Shaping a nanobody against p53 and DNA damage-regulated protein 1

The target, from Allomyces macrogynus: MASARRASPPANHSSAASTNQNAANTDEYLTALATAEQLVEDIAAAQRLLADLDRQRTANREALTHLRKASTPKTKGWMDLGGMLVRLETPQIIQRLLKDQETIDEESTKARNTIQAKFRALEQLQQSNAERARQFELRASQS

The starting nanobody: EVQLVESGGGVVQPGGSLRLSCVASRIFSSISLVAWYRQTPGNQRDWLATIYPSRILKYADSVKGRFTVSRDNAKNTVYLQMNSLRPEDTALYYCRDLRNDYWGQGTLVTVSS

Folding the sequences together gives this model.
Amino acid sequence: MASARRASPPANHSSAASTNQNAANTDEYLTALATAEQLVEDIAAAQRLLADLDRQRTANREALTHLRKASTPKTKGWMDLGGMLVRLETPQIIQRLLKDQETIDEESTKARNTIQAKFRALEQLQQSNAERARQFELRASQS
Amino acid sequence: EVQLVESGGGVVQPGGSLRLSCVASRIFSSISLVAWYRQTPGNQRDWLATIYPSRILKYADSVKGRFTVSRDNAKNTVYLQMNSLRPEDTALYYCRDLRNDYWGQGTLVTVSS
């Protein structure tokens, strides 16, 4: 991940309006590139969260399948709730797992919506960055 | 075909500790829903503990507080940590894959003074 850098060229006092606009345009372009990098990082983080939620969902489904079998001992069990082991009756464990599945579905939907929204923002920004890059090249070649 | 292999059994003095391991014989097979049992001669296999792929653990009352089941996903291994061992814990210990209903061969634990 590249850290943001402040590029402050020396002040130019002879043609301030044109020189200031070129410096501001360069700062805007560099800021847009940094924003695109942040969007990529945010998308990757949300994708990792979605993968972890899917693993949790699968594990809970397998546990539910076994806990519901008639042959499964109906003794109390221990369940990790918020980092603490809590002793619960088997029906309470099942009810908590079903509630966890609902929460996982909600969080998965949020993660998918985040990914979709940030992909759209990235596409829009990349179109604008391509236009900025073309304008930057045109100005350089006109000198 | 998936087979389970128990290891870590042996002879230990009362009050001692042992850690048993249960691993699938085929390294790419995942073991996720595992129970431990033990058997003495002439008796049925007694259920001891179950570890679920979610964060759920179950223990028989006879071993609660002394035995702990755990998993290392990187090694595809389930462990049974046995502490404060007693002569009555002497038995052949088995792991069982509850998803596929496979048993291991057993590992012998002897607790004697």

The site combines helical surfaces, including target A59, E62, H66, L67, I93 and L97, with a strand running from target K76 to D80. The nanobody's CDR2 loop pairs with that strand, while CDR1 and CDR3 reach target E62 and H66. Numbering is sequential along each chain and follows no antibody scheme.

All structures and outcomes here are computed predictions, not laboratory measurements. Each step mutates the running best, which at first is the starting nanobody.

1. Binder I56 rests against target I93 and L97, binder L57 pairs its backbone with target W78, and binder R99 forms a salt bridge with target E62. By your best estimate, does I56Y/L57I/R99K strengthen, weaken or preserve binding? It weakens it greatly, by this estimate, and is discarded. The variant cannot be placed reliably, so no contacts explain the loss.

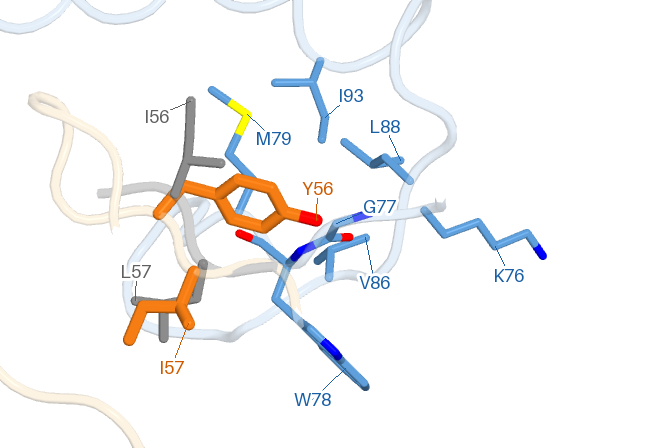
I56Y/L57I laid onto the earlier pose near target W78 and I93, with old side chains gray, new ones orange and target residues blue. These views use one predicted model apiece and draw its polar contacts as dashes; the description keeps to bonds found in a majority of the models.

2. Binder L33 touches target H66. Binder K58 lies against target G77 and hydrogen-bonds to target T90 and the backbone of target P73 and T75. True or false: L33N/K58F strengthens predicted binding. False; predicted binding is essentially unchanged, and the starting design stays. N33 bonds to the backbone of target E62, and F58 lies against target L67, T75, K76 and G77. The new contacts may simply offset those given up.

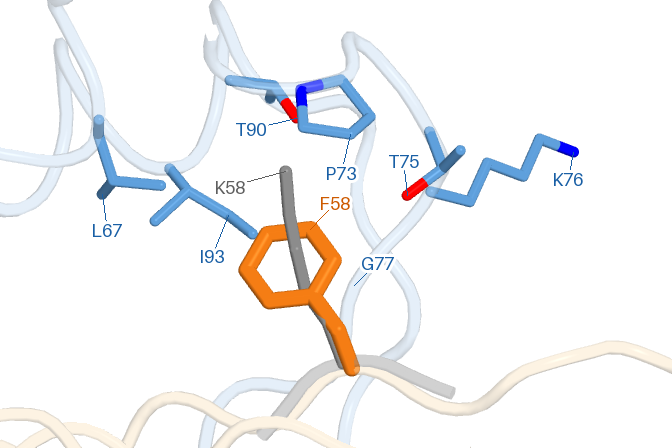
K58F among target L67, T75, K76, G77 and T90.

3. Binder S32 hydrogen-bonds to target E62, binder L33 meets target H66, and binder S54 sits against target A59 and N60. Would S32K/L33I/S54T be predicted to bind more weakly than the running best, or more strongly? More weakly, the prediction says, so it is dropped. A lysine near target E62 looks attractive on paper, but without a dependable model of the complex the cause stays open.

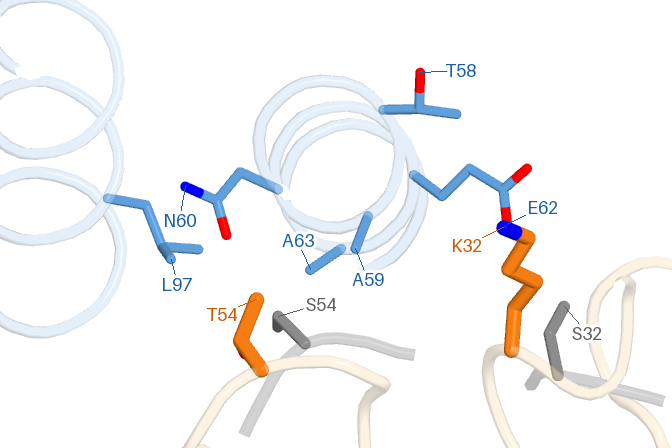
S32K/S54T beside target A59, N60 and E62.

4. Binder Y52 lies across target A63, H66 and L67 and hydrogen-bonds to the histidine. Binder L57 and R99 hold target W78 and E62, respectively. Say whether Y52L/L57I/R99K raises computed binding. It doesn't; predicted binding falls steeply, and the variant is set aside. No trustworthy placement emerges. L57I/R99K also appears in step 1, which casts suspicion on that pair without isolating it.

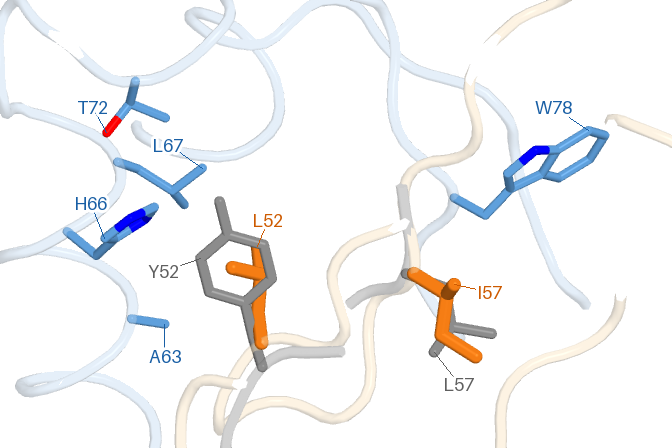
Y52L/L57I laid onto the earlier pose near target A63, H66, L67 and W78.

5. Binder S32 bonds to target E62, binder P53 touches target A59, and binder K58 bonds to target P73, T75 and T90. Do you expect S32D/P53Y/K58F to strengthen, weaken or preserve binding? It strengthens it, by this estimate, and becomes the running best. D32 forms a salt bridge with target R55, despite sitting near the negative target E62. Y53 spreads over target R55, Q56 and A59, and F58 repeats its contacts from step 2. Since that step brings no net gain, wider coverage of the helix is a plausible reason here, though no mutation is tested alone.

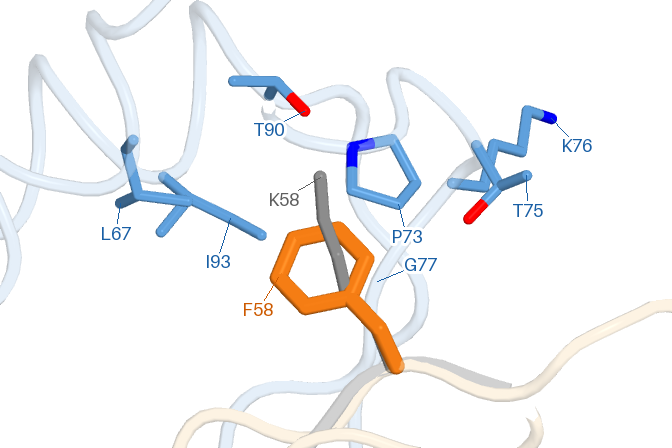
K58F with target L67, P73, T75, K76, G77 and T90.

6. Binder L33 leans on target H66, while binder R99 lies against target E62 and pairs with its charge. True or false: L33N/R99G strengthens modelled binding. True, predicted binding improves, and both mutations are carried forward. N33 hydrogen-bonds to target E62 and the backbone of target A59, while G99 only grazes the glutamate. Binder N76 gains a bond to target R55, although binder R55 loses its salt bridge with target D80. Removing the long arginine at position 99 may let the asparagine settle against the helix differently than in step 2.

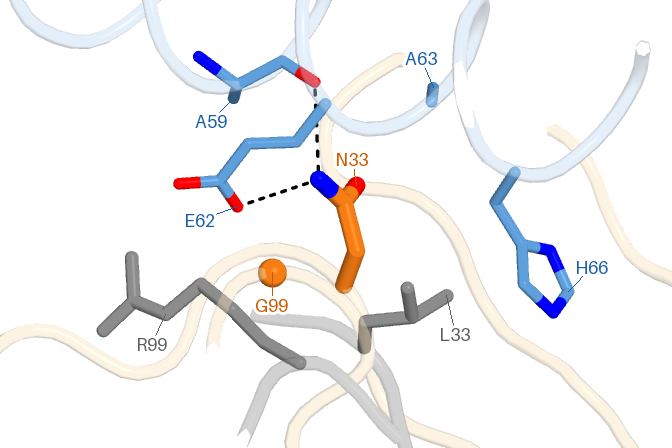
L33N/R99G facing target A59, E62, A63 and H66.

7. Binder D32 and Y53 both contact target R55 and A59, the tyrosine also reaches target Q56, and binder L98 touches target H66. Would the predicted binding of D32W/Y53D/L98D be weaker or stronger? Far weaker, most likely, so it is not kept. W32 meets target T58, A59 and E62, D53 retains only target A59, and D98 stays against target H66. Losing the salt bridge at position 32, the ring at 53 and the hydrogen bonds of binder N33 probably outweighs the new contacts.

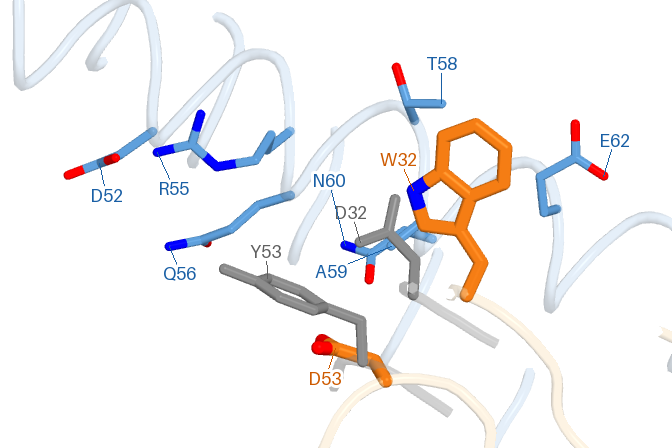
D32W/Y53D near target R55, Q56, T58, A59 and E62.

8. Binder Y52 covers target A63, H66 and L67, binder I56 nestles against target M79 and I93, and binder L98 meets target H66. Say whether Y52R/I56P/L98W raises predicted binding. It doesn't; computed binding drops sharply, and the running best stands. The nanobody moves, with R52 reaching target N60 and D100, P56 skimming target D80, and W98 covering target E62, A63 and H66. Binder R55 and L57 lose their backbone bonds to the target strand, and binder Y59 pairs with target W78 instead. Proline may disturb the strand pairing while also giving up a hydrophobic contact.

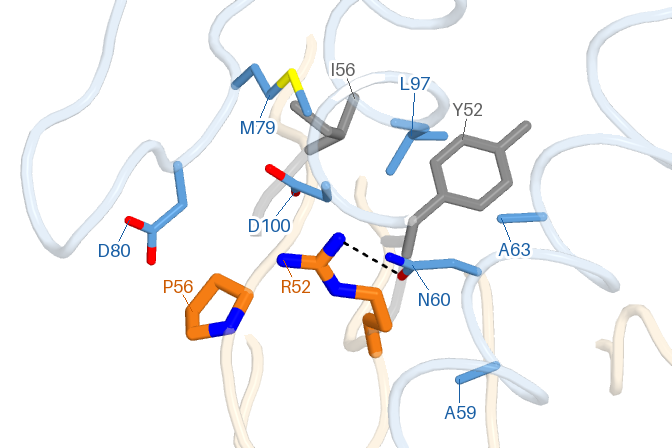
Y52R/I56P near target N60, M79, D80 and D100.

9. Binder Y52 still covers target A63, H66 and L67, and binder S54 scarcely reaches target N60, M79 and L97. Binder F58 lies against target L67, T75, K76, G77 and I93. What is your estimate for Y52L/S54L/F58Y: stronger, weaker or unchanged? Stronger, by this prediction, making it the running best. L52 keeps the same neighbors without the hydrogen bond to target H66, and L54 reaches target M79 and D100. Y58 keeps much of the ring's packing and adds a hydrogen bond to target T90. Fuller packing and the new bond plausibly outweigh the losses, which include the backbone bond from binder R55 to target D80.

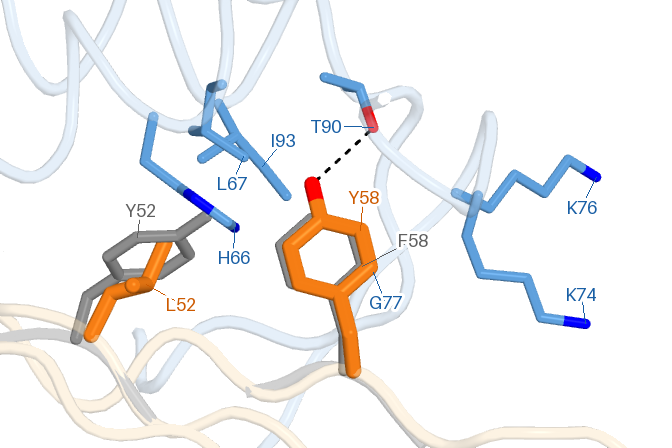
Y52L/F58Y among target H66, L67, K74, G77 and T90.

10. Binder D32 touches target A59, binder N33 bonds to target A59 and E62, and binder L54 meets target M79 and D100. True or false: D32S/N33L/L54Y strengthens predicted binding. False; modelled binding gets much weaker, and the mutations are dropped. In a displaced complex, S32 brushes target E62, L33 rests on it without hydrogen bonding, and Y54 hardly reaches target D80. The loss of both the asparagine's bonds and the leucine's fit at position 54 is a likely cause.

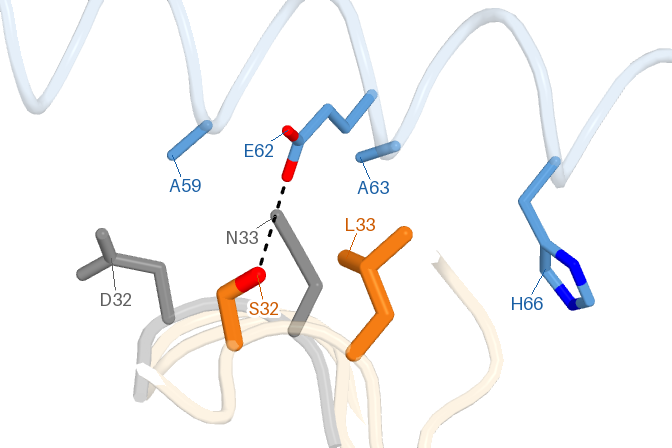
D32S/N33L beside target A59, E62, A63 and H66.

11. Binder L54 and I56 together cover target M79, I93, L97 and D100. Binder Y58 lies against target L67, K74, K76 and G77 and bonds to target T90. Would L54V/I56K/Y58R be expected to bind more weakly or more strongly? Much more weakly, as computed, so it is discarded. Its position on the target is too uncertain to assign contacts, though bringing positive charges to a largely hydrophobic patch could be costly.

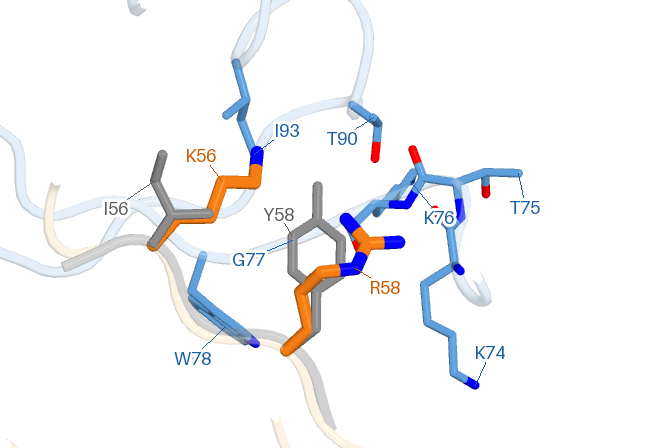
I56K/Y58R laid onto the earlier pose near target K74, K76, T90 and I93.

12. Binder L54 meets target M79 and D100, and binder I56 meets target M79, I93 and L97. Between them, binder R55 touches target L85 and forms a salt bridge with target D80. Say whether L54V/R55Y/I56Y raises modelled binding. It doesn't; it lowers predicted binding and is not kept. The nanobody repositions, leaving V54 and Y55 with only glancing contacts, while Y56 finds target M79, L88 and I93. The missing salt bridge and looser packing at position 54 may both contribute.

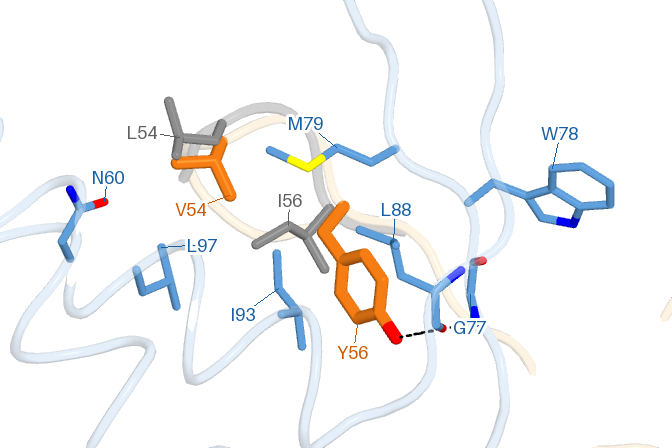
L54V/I56Y near target N60, M79, L88, I93 and L97.

13. Binder I56 occupies the patch around target I93, binder L57 pairs with target W78 and touches target L85, and binder Y58 spans target L67, G77 and T90. Would you estimate that I56F/L57W/Y58S strengthens, weakens or preserves binding? It weakens it severely, by this estimate, leaving the running best in place. The nanobody sits differently, with F56 against target G77 and I93. W57 keeps the backbone bond and touches target W78, D80 and L85, but S58 makes little contact. Extra bulk at 56 and 57 apparently cannot make up for the lost ring, and may itself displace the loop.

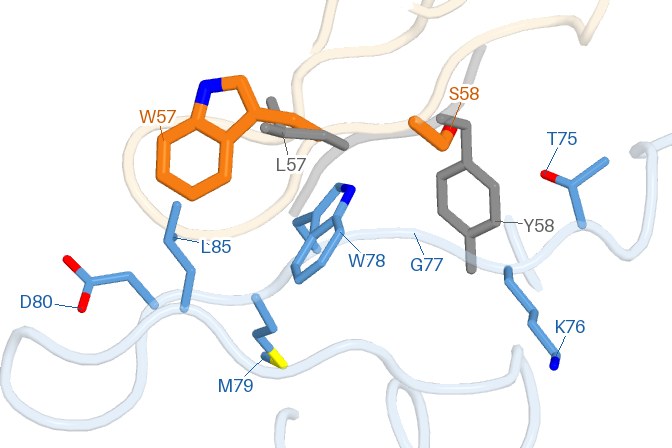
L57W/Y58S along target K76, G77, W78, D80 and L85.

14. Binder Y58 bonds to target T90 from its seat against target L67 and G77, while binder Y59 only skims target K74 and W78. True or false: Y58W/Y59Q strengthens computed binding. False; binding is predicted to be far weaker, and the pair is dropped. W58 touches target L67, K76, G77 and I93 and bonds to the backbone of target K76, while Q59 has no lasting contact. Binder W47 and L54 lose target K74 and D100, respectively. The larger ring may unsettle its neighbors, or Y59 may matter more than its contacts suggest.

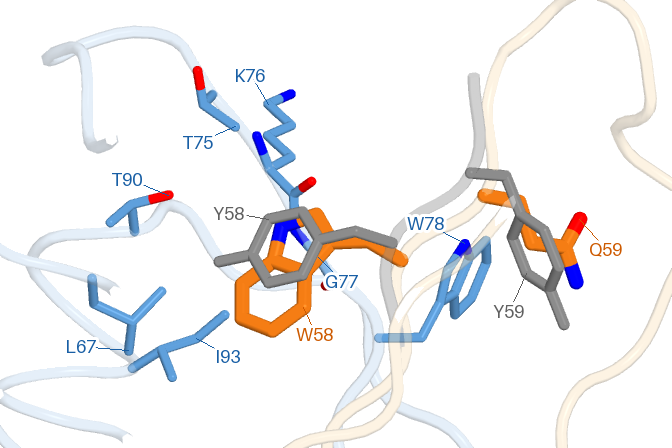
Y58W/Y59Q near target L67, K76, W78, T90 and I93.

15. Binder R55 pairs with the charge of target D80 and, like binder L57, touches target L85. Binder Y59 lightly brushes target K74 and W78. Would the modelled binding of R55Y/L57R/Y59R be weaker or stronger? Far weaker, most likely, so it is set aside. Y55 touches target D80 without a salt bridge, R57 keeps its backbone bond but leaves target L85, and R59 grazes target W78. Binder W47, Y58 and D61 all lose target K74, perhaps because the added arginines are unwelcome near that lysine.

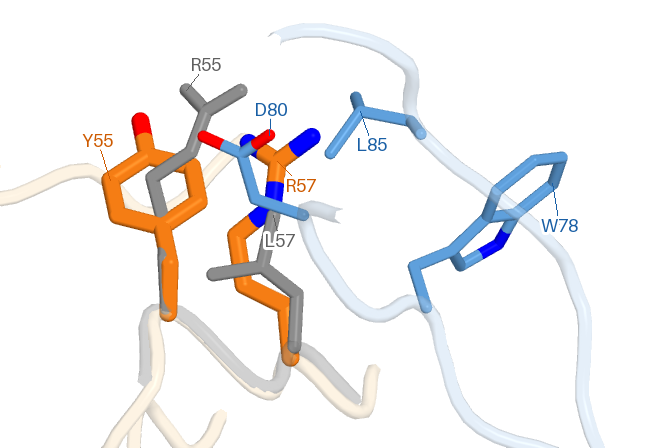
R55Y/L57R beside target W78, D80 and L85.

16. Binder L52 rests on target A63, H66 and L67. Binder Y53 lies along target Q56, A59 and N60 and hydrogen-bonds to target Q56 and D100. Say whether L52R/Y53F raises predicted binding. It doesn't; expected binding falls a long way, and the variant is discarded. No reliable complex is available to show why. Arginine at 52 also accompanies the large loss in step 8, and phenylalanine lacks tyrosine's hydroxyl, so either could be responsible.

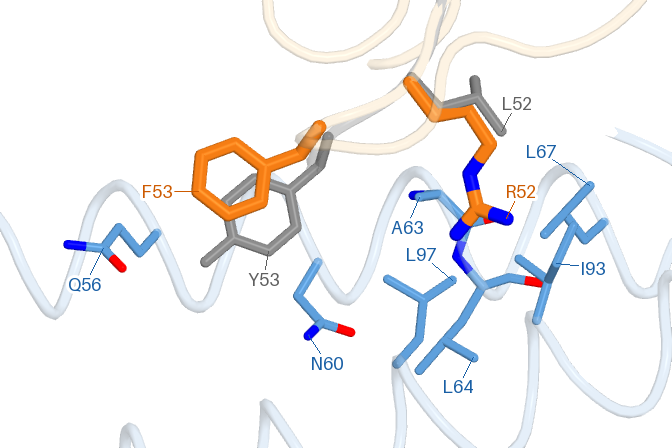
L52R/Y53F laid onto the earlier pose near target Q56, N60, A63 and L67.

The best design overall comes from step 9. It carries S32D/L33N/Y52L/P53Y/S54L/K58Y/R99G, has a confidently modelled interface, and is predicted to bind far better than the start.

Its sequence: EVQLVESGGGVVQPGGSLRLSCVASRIFSSIDNVAWYRQTPGNQRDWLATILYLRILYYADSVKGRFTVSRDNAKNTVYLQMNSLRPEDTALYYCRDLGNDYWGQGTLVTVSS

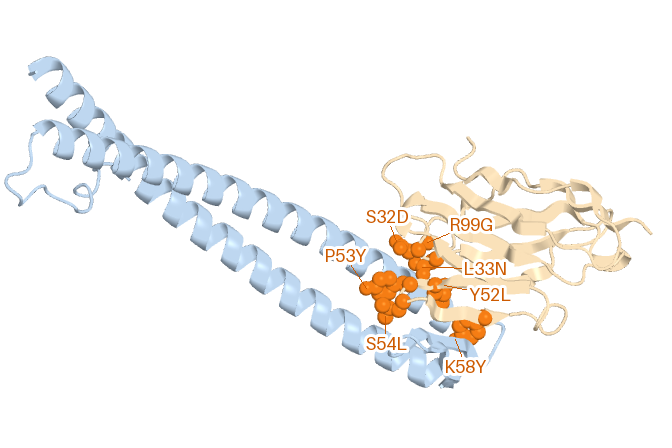
The whole final complex, with the target pale blue, the binder pale orange and side chains that differ from the start as orange spheres.

The predictions favor a binder whose CDR2 carries most of the interface, pairing the backbone of L57 with target W78. Around that anchor they favor medium-sized aliphatic side chains: L52 against target A63, H66 and L67, L54 against target M79, and I56 against target M79, I93 and L97. Tyrosine suits binder positions 53 and 58, where it can both pack and hydrogen-bond, to target Q56 and D100 from the first and target T90 from the second. Binder R55 and D61 supply opposite charges for target D80 and K74. Near target E62, the favored combination is a small polar N33 with glycine at binder position 99.

The predictions argue against arginine at binder position 52, against charged, aromatic or proline replacements for I56, and against exchanging Y58 for serine, arginine or tryptophan. Every variant that replaces binder R55 or L57, or removes Y53, also fares worse. Because the mutations always come in groups, these preferences describe combinations more securely than any single residue.